Mutational review of a nanobody designed against a plasmid stabilization system protein

The target was a plasmid stabilization system protein from Cyanobacteriota, with this sequence: MSYSVEFTLDATAEIEALTPTIQERILRKVRWLLDNFEQVNHQALSANLSGLFKLRVGDYRVIYSFVITEKRIIIHKVGHRSSIYS

The starting nanobody, numbered sequentially along its chain, was: QVQLVESGGGLVQAGGSLRLSCAASGFTLSDYTVNWFRRAPGKEREFVAAIFGSSDPQFYTDSVQGRFTISRDHAKNTVSLQMNSLRPEDTAVYYCAAVGRRGGRRSVYWGQGTRVTVSA

A model of the two together, with the target as the first chain:
């Protein structure tokens, strides 16, 4: 049983605004995250703001959370590393 | 006038099929990512499927993978959700949302929903 994915409306709009090449790279990496979820060393966004993690795709970042009991991943934000944390 | 309208809902027996359609007027749907969500009675809205505009990659929630297919018809300005092998737990109101950015702003258009009832 694999993990499911949900994109927030913000994440969807952010992905759609990217060039086709970058969009494709990000979506491929999200697919990889789903397929390898249990083996990934998830990088926390902040130790004390718990529940948010980052996935690196070149100069871009995907901010996600997950609910293990439901095997569900939620993609919250996507953006360039220089602006996504603002 | 900008409008996004779902159709194709109805009553179907378990194991049956339905095809939902999401049609846009007043804007070009191929410039937008289209999501399908559903809301079952007493439950929160959940993501079902998405098709992205640039290269049409598709994503599905786990419970529908292999049974539902999202597709885009650029000429008709529509997105469809083919739902096969339907189960009672697929009973919900299904919504499409067109999501994109125009002039640096997030644009979201919602349909009003179409009801799907799957009887045992």
């Amino acid at each position: 049983m694999s993990y499911s994915v949900e994109f927030t409306l913000d994440a969807t709009a952010e992905i759609e605004a990217l060039t086709p090449t970058i969009q494709e790279r990000i979506l491929r990496k999200v697919r990889w995250l789903l397929d390898n979820f249990e083996q990934v060393n998830h990088q926390a966004l902040s130790a004390n703001l718990s529940g948010l993690f980052k996935l690196r795709v070149g100069d871009y970042r995907v901010i996600y959370s997950f609910v293990i009991t439901e095997k569900r991943i939620i993609i919250h934000k996507v953006g360039h590393r220089s602006s996504i944390y603002s | 006038q900008v409008q996004l309208v779902e159709s194709g809902g109805g009553l179907v027996q378990a194991g049956g099929s339905l095809r939902l359609s999401c049609a846009a007027s007043g804007f070009t749907l191929s410039d937008y990512t289209v999501n399908w969500f559903r809301r079952a009675p007493g439950k929160e809205r959940e993501f079902v499927a998405a098709i992205f505009g640039s290269s049409d990659p598709q994503f599905y929630t786990d419970s529908v993978q292999g049974r539902f297919t999202i597709s885009r018809d650029h000429a008709k300005n529509t997105v469809s959700l083919q739902m096969n092998s339907l189960r009672p737990e697929d009973t919900a109101v299904y919504y499409c949302a067109a999501v994109g950015r125009r002039g640096g702003r997030r644009s979201v258009y919602w349909g009003q929903g179409t009801r799907v009832t799957v009887s045992a």

All structures and effects described here came from computation, and none was measured in an experiment.

The first variant combined T33R in CDR1 with S54Y in CDR2, and its predicted effect was negative against the starting design, which remained the reference. The binder's Thr33 had touched target Thr12 and hydrogen-bonded to Glu16, while its Ser54 lay against target Pro20 and hydrogen-bonded to Gln23. The larger replacements may have disturbed these bonds, but the variant could not be placed reliably on the target.

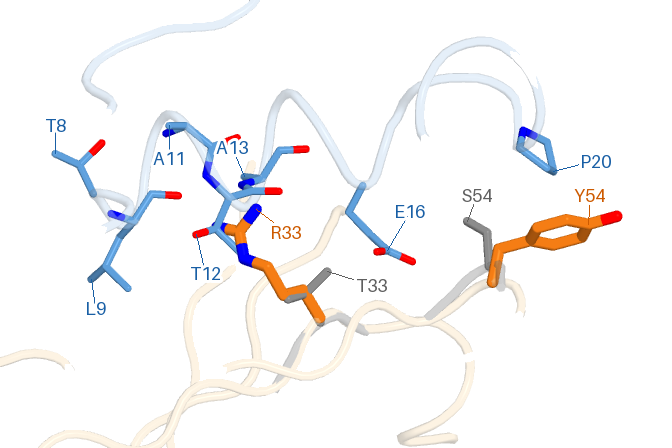
T33R and S54Y overlaid on the reference pose near target Thr12, Glu16 and Pro20, with old side chains gray, new ones orange and target residues blue. Dashes in these pictures mark polar contacts in a single prediction; the text goes by what most predictions agree on, which may be fewer bonds.

Pairing F52W in CDR2 with R106F in CDR3 also had a negative predicted effect. Phe52 had sat among target Phe7, Thr12, Ile15 and Leu27, and Arg106 had formed a salt bridge with target Asp10. No dependable complex emerged. Tryptophan may have been too bulky for that mostly hydrophobic patch, and phenylalanine could not replace the charge pair.

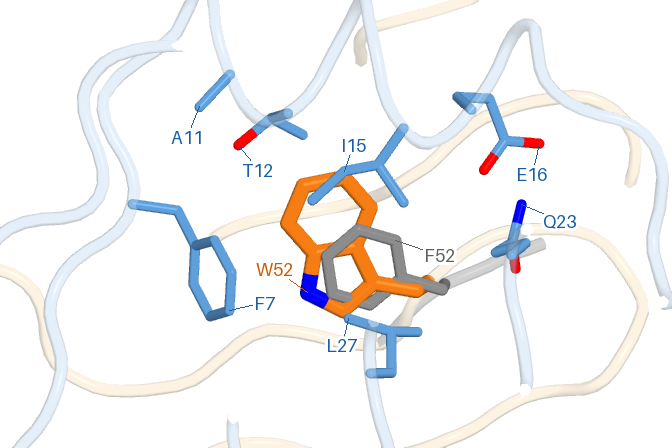
F52W overlaid on the reference pose, with target Phe7, Thr12, Ile15 and Leu27.

For D31K, F52I and Q58Y together, the predicted effect was negative. The binder's Asp31 had only grazed target Glu16, and its Gln58 had bonded to target Arg31 through the backbone. Of the three side chains, the Phe52 ring had the most packing to lose, but the new arrangement was too uncertain to show a cause.

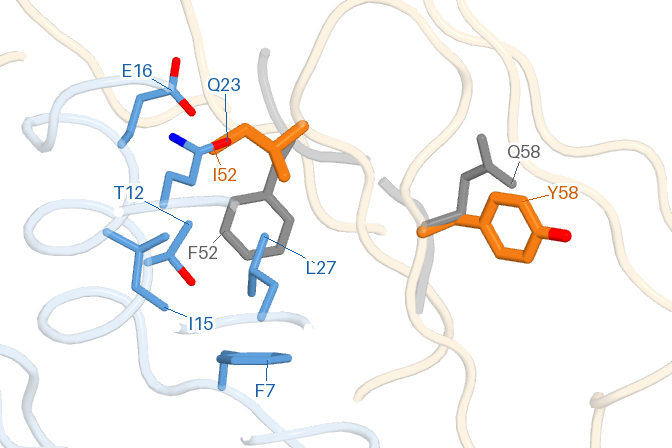
F52I and Q58Y superimposed on the reference pose, with target Phe7, Ile15 and Leu27.

Three CDR2 mutations, F52L, P57L and F59R, gave a negative predicted effect. All three original residues had touched target Leu27, and Phe59 had also reached target Val5, Phe7 and Arg31. The variant's position was unresolved, though arginine would plausibly be a poor fit beside hydrophobic residues and another arginine.

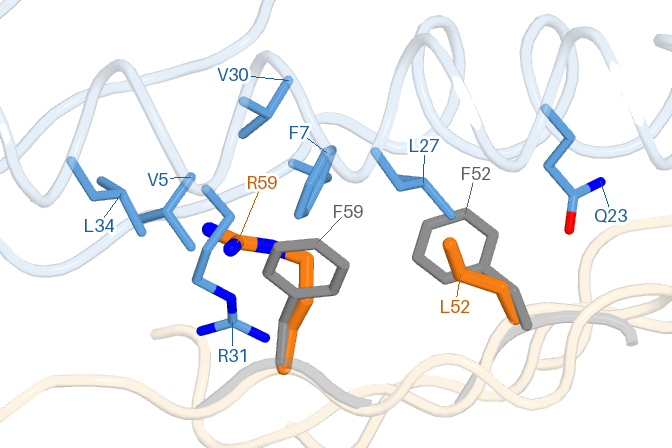
F59R and F52L overlaid on the reference pose near target Val5, Phe7, Leu27 and Arg31.

The predicted effect of S55Q, V99M and R101Y was negative as well. Ser55 had made no lasting contact, whereas in CDR3 Val99 had rested on target Thr12 and Ala13, and Arg101 on target Ala13 and Ala17. These small helix residues may leave little room for differently shaped partners, but there was no trustworthy structure to confirm it.

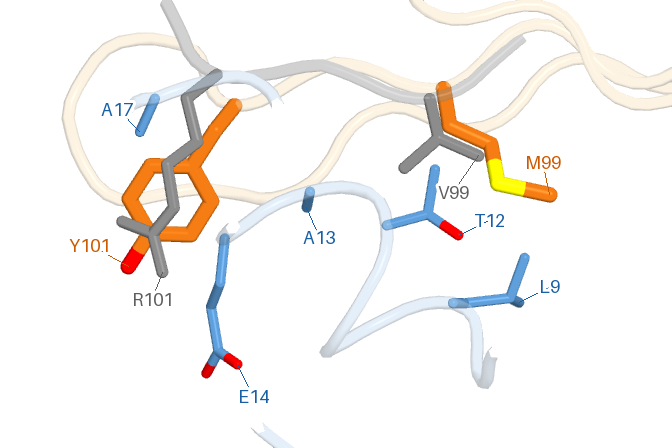
V99M and R101Y beside target Thr12, Ala13 and Ala17.

F59N with R101L likewise produced a negative predicted effect, and the binding geometry was left uncertain. A small polar asparagine would probably cover target Val5, Phe7 and Leu27 less well than Phe59 had. The leucine also replaced the long, charged side chain that had reached target Ala13 and Ala17.

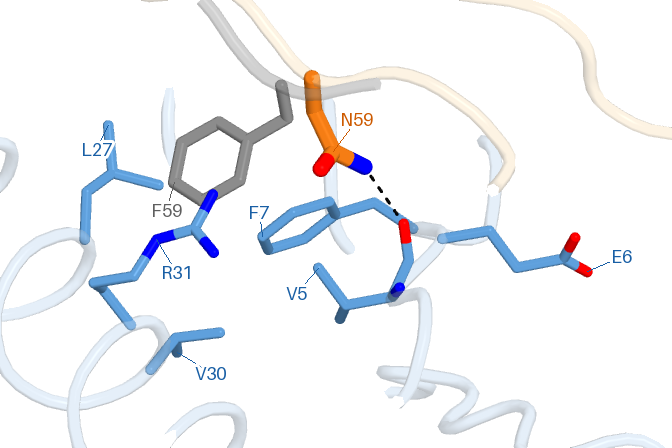
F59N with target Val5, Phe7, Leu27 and Arg31.

With T33Y and S54H, the predicted effect was about neutral, and the reference was kept. Tyr33 lay against target Thr12, Ile15 and Glu16 and hydrogen-bonded to Gln23, while His54 gave up the serine's contacts. Target Glu16 lost its bond to the binder's Gly53 backbone but gained a salt bridge with binder Arg101. Gains and losses appeared to cancel.

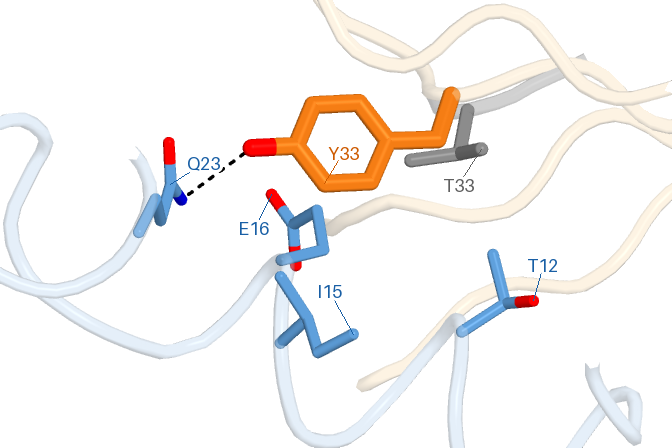
T33Y among target Thr12, Ile15, Glu16 and Gln23.

Next came F52V and S54T, whose predicted effect was negative. Valine probably could not span the surface from target Phe7 to Leu27 as Phe52 had, and threonine added a methyl group where Ser54 had met target Pro20 and Gln23. The model was too uncertain to separate these possibilities.

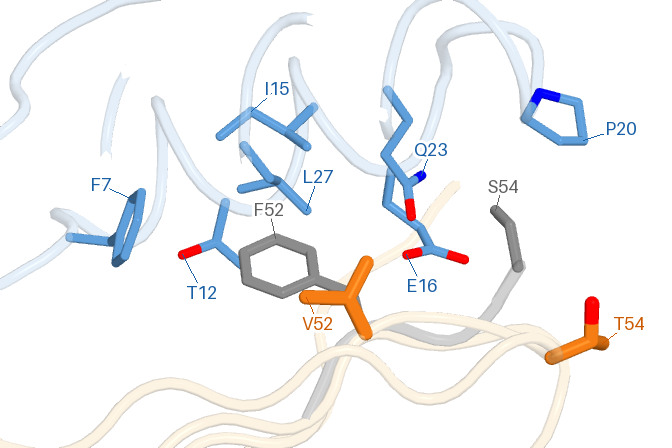
F52V and S54T superimposed on the reference pose near target Phe7, Pro20, Gln23 and Leu27.

Q58P and R106L together had a negative predicted effect, with no reliable placement on the target. Proline may have distorted the stretch of backbone that bonded to target Arg31, and leucine offered target Asp10 no polar partner in place of Arg106.

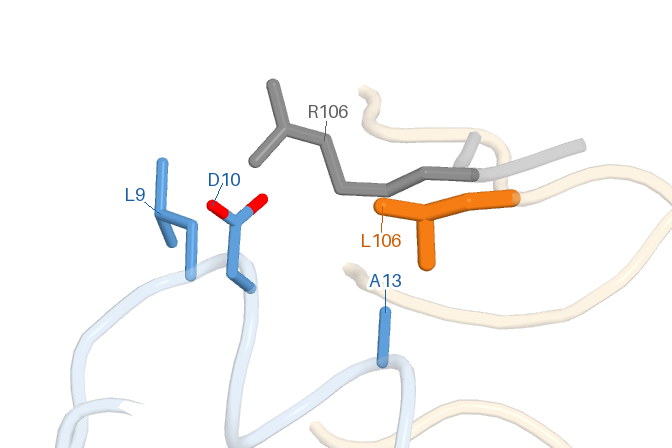
R106L overlaid on the reference pose beside target Leu9, Asp10 and Ala13.

The combination of G53S and P57F had a large positive predicted effect and became the reference. Pro57 had touched only target Leu27, whereas Phe57 stretched along the target helix over Glu24, Leu27 and Arg28. Long charged side chains have nonpolar stems on which a ring can rest, which may explain the fit. Ser53 kept the backbone hydrogen bond to target Glu16 and added one from its hydroxyl. Both mutations gained contacts, so neither could be credited alone.

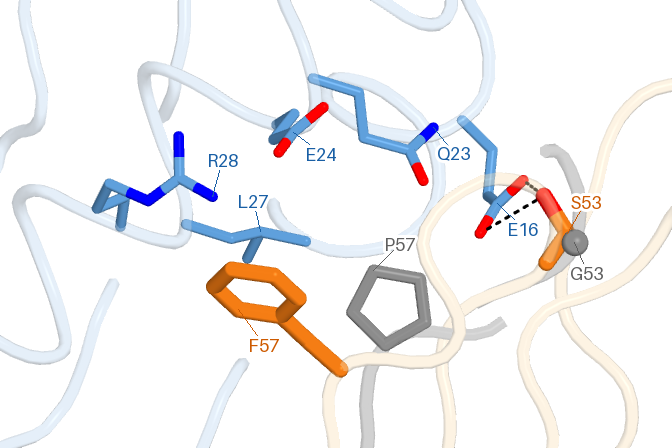
P57F and G53S with target Glu16, Glu24, Leu27 and Arg28.

On this new reference, S54G and F57D had a negative predicted effect. Gly54 lost the serine's hold on target Pro20 and Gln23, and Asp57 retained only target Leu27 of the ring's partners. Aspartate also brought a negative charge toward target Glu24, which may have added to the cost of the lost packing.

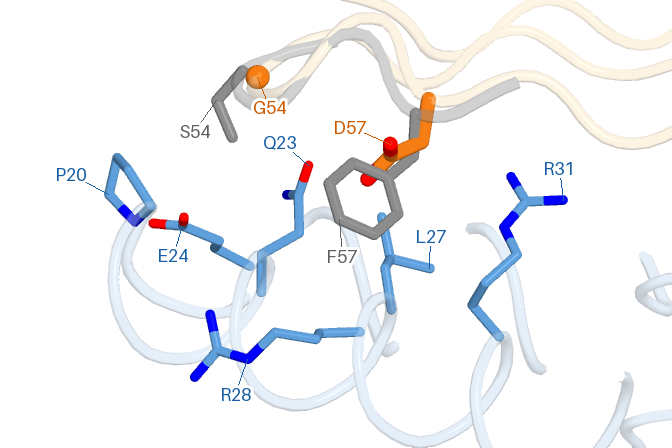
F57D and S54G near target Pro20, Gln23, Glu24 and Leu27.

The predicted effect of F52M with V99Y was strongly negative. Met52 still touched target Ile15 and Leu27 but no longer Phe7, and Tyr99 met target Leu9 and Thr12 where valine had met Thr12 and Ala13. The nanobody shifted, losing Thr33's packing and the Ser53 backbone bond to target Glu16. The new side chains may have been unable to fit without unseating their neighbors.

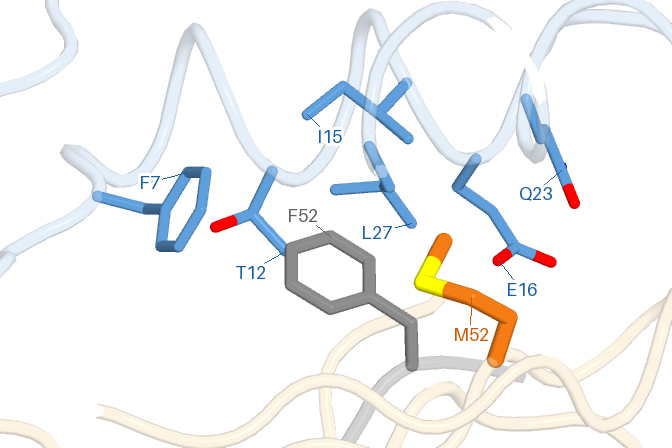
F52M beside target Phe7, Ile15 and Leu27.

F57V and F59D also gave a strongly negative predicted effect. In the reference, Phe59 covered target Val5, Phe7, Leu27, Val30, Arg31 and Leu34, next to the helix surface under Phe57. The variant had no well-defined position, which was consistent with removing both rings and putting a charge against a largely hydrophobic patch.

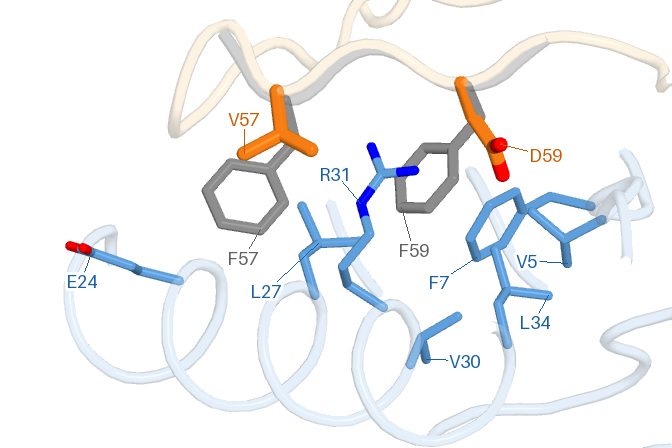
F59D and F57V overlaid on the reference pose near target Phe7, Glu24, Leu27 and Leu34.

A variant carrying F52V, F57I and F59Y had a large negative predicted effect. It altered all three phenylalanines around target Leu27, and its own contacts could not be established. The smaller branched residues may have left gaps, and the tyrosine hydroxyl may have been hard to bury.

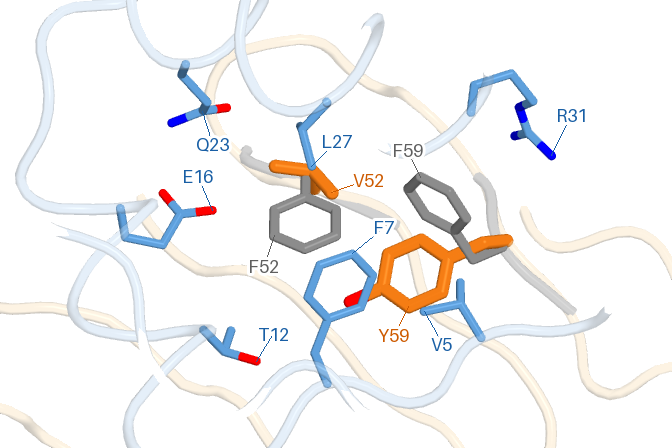
F59Y and F52V superimposed on the reference pose near target Val5, Phe7, Leu27 and Arg31.

For F52I, S53T and R106L, the predicted effect was again strongly negative, and no credible complex was obtained. The variant gave up the ring against target Phe7, Ile15 and Leu27, as well as the salt bridge with target Asp10. Threonine kept a hydroxyl at position 53 but might have crowded target Glu16.

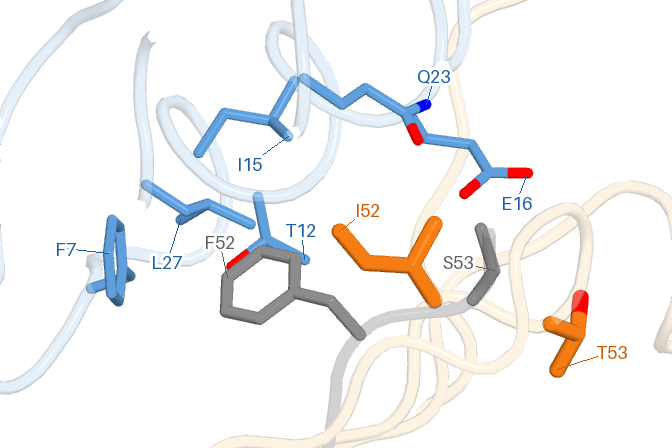
F52I and S53T with target Phe7, Ile15, Glu16 and Leu27.

S54G and S107T had essentially no predicted effect and were not carried forward. Gly54 only brushed target Gln23, position 107 made no stable contact before or after, and the binder's Ser55 picked up target Glu24. This suggested that Ser54 was dispensable here, and that the earlier loss with S54G and F57D probably owed more to the aspartate.

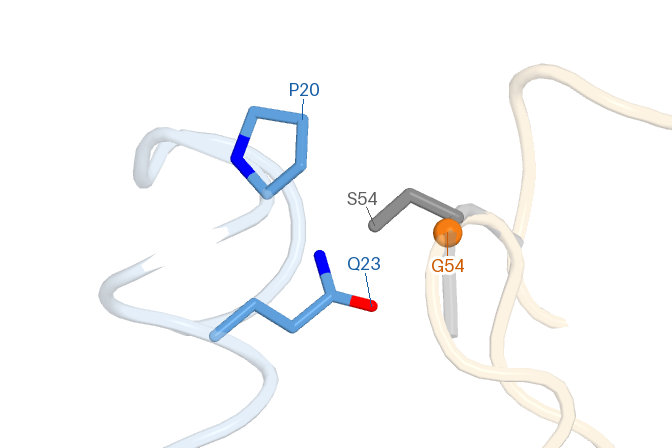
S54G beside target Pro20 and Gln23.

When F52Y was paired with R106T, the predicted effect was positive, and the variant became the reference. Tyr52 kept target Ile15 and Leu27 and traded Phe7 for Gln23. Thr106 replaced the salt bridge to target Asp10 with a hydrogen bond and lay against target Leu9 and Ala13. The binder's framework Phe47 gained contacts along the target strand from Val5 to Phe7, although binder residues 33, 53 and 54 each lost a hydrogen bond. Unlike earlier replacements at these positions, the pair preserved a phenyl-sized ring and a polar partner for target Asp10, which may be why it fared better.

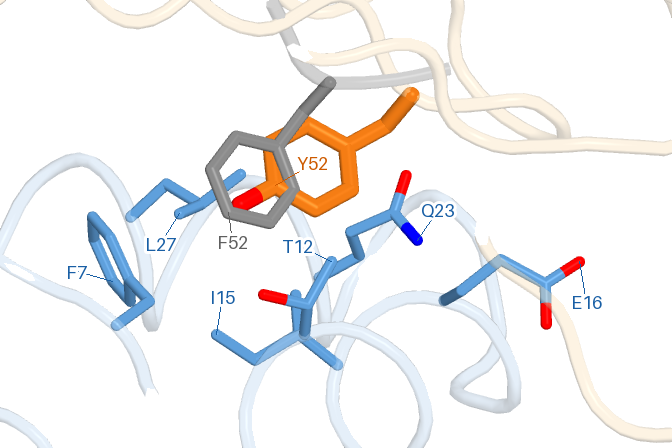
F52Y among target Phe7, Ile15, Gln23 and Leu27.

Adding D31T, T33V and D56G gave a positive predicted effect, and all three entered the reference. Their own contacts did not explain it: Thr31 still only grazed target Glu16, Val33 touched target Thr12 and Glu16 as threonine had, and position 56 remained without a steady partner. Nearby, Tyr52 gained contact with target Glu16, and Ser53 recovered its backbone bond to that residue. Removing two negative charges may have suited a target face bearing Glu16 and Glu24, or the loops may have settled better.

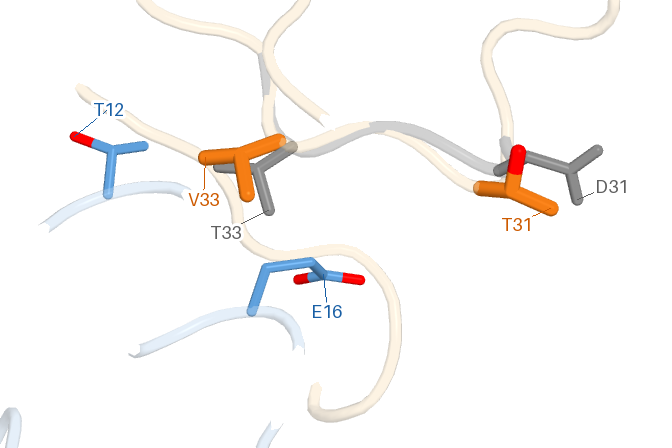
T33V and D31T beside target Thr12 and Glu16.

The reversions V33T and Y52F, made together with S54G, had a negative predicted effect, so the reference stood. Thr33 touched the same residues as valine, but Phe52 lacked the tyrosine's contacts with target Glu16 and Gln23, and Gly54 only skimmed target Pro20 and Gln23. The Ser53 backbone bond was lost too. New bonds from binder Arg101 and Arg102 to target Glu16 apparently did not compensate.

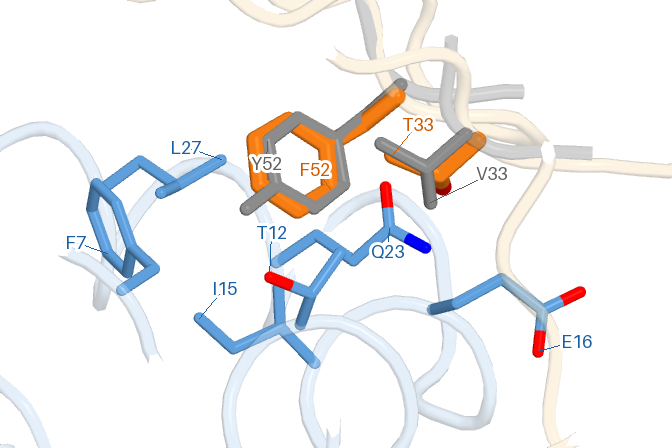
Y52F and V33T with target Thr12, Ile15, Glu16 and Gln23.

The best design overall carried D31T, T33V, F52Y, G53S, D56G, P57F and R106T. Their combined predicted effect relative to the start was strongly positive, and the interface was modelled with confidence. Its sequence was: QVQLVESGGGLVQAGGSLRLSCAASGFTLSTYVVNWFRRAPGKEREFVAAIYSSSGFQFYTDSVQGRFTISRDHAKNTVSLQMNSLRPEDTAVYYCAAVGRRGGRTSVYWGQGTRVTVSA

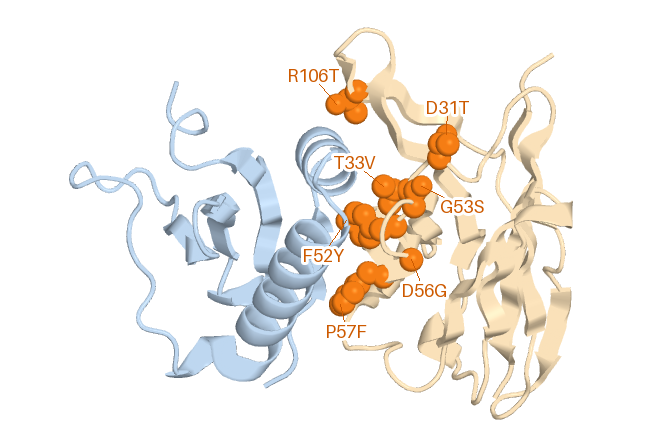
The whole final complex, with the target pale blue, the binder pale orange and the side chains that differ from the start as orange spheres.

For this target, the predictions favored three aromatic residues in CDR2 gathered around target Leu27. Tyr52 reached toward target Ile15, Glu16 and Gln23, Phe57 lay over target Glu24 and Arg28, and Phe59 covered target Phe7, Val30, Arg31 and Leu34. Small residues suited the neighboring positions, with Ser53 bonding to target Glu16, Ser54 and Ser55 to target Gln23, and Val33 resting on target Thr12 and Glu16. In CDR3, compact Val99, Thr106 and Val108 fitted the target helix at Leu9, Thr12 and Ala13, with the threonine providing a polar partner for target Asp10. The framework also took part, through Phe47 along the target's Val5 to Phe7 strand and through Tyr60, Asp62 and Gln65 around target Arg31.

The predictions disfavored variants with an aliphatic residue or tryptophan at binder position 52, an aliphatic residue or aspartate in place of Phe57, any tested replacement of Phe59, a larger residue at 99, or a purely hydrophobic one at 106. Because every variant carried several mutations, these preferences were inferred from combinations. The pattern they best supported was to keep the three rings and surround them with small side chains that pack closely or hydrogen-bond to the target's polar residues.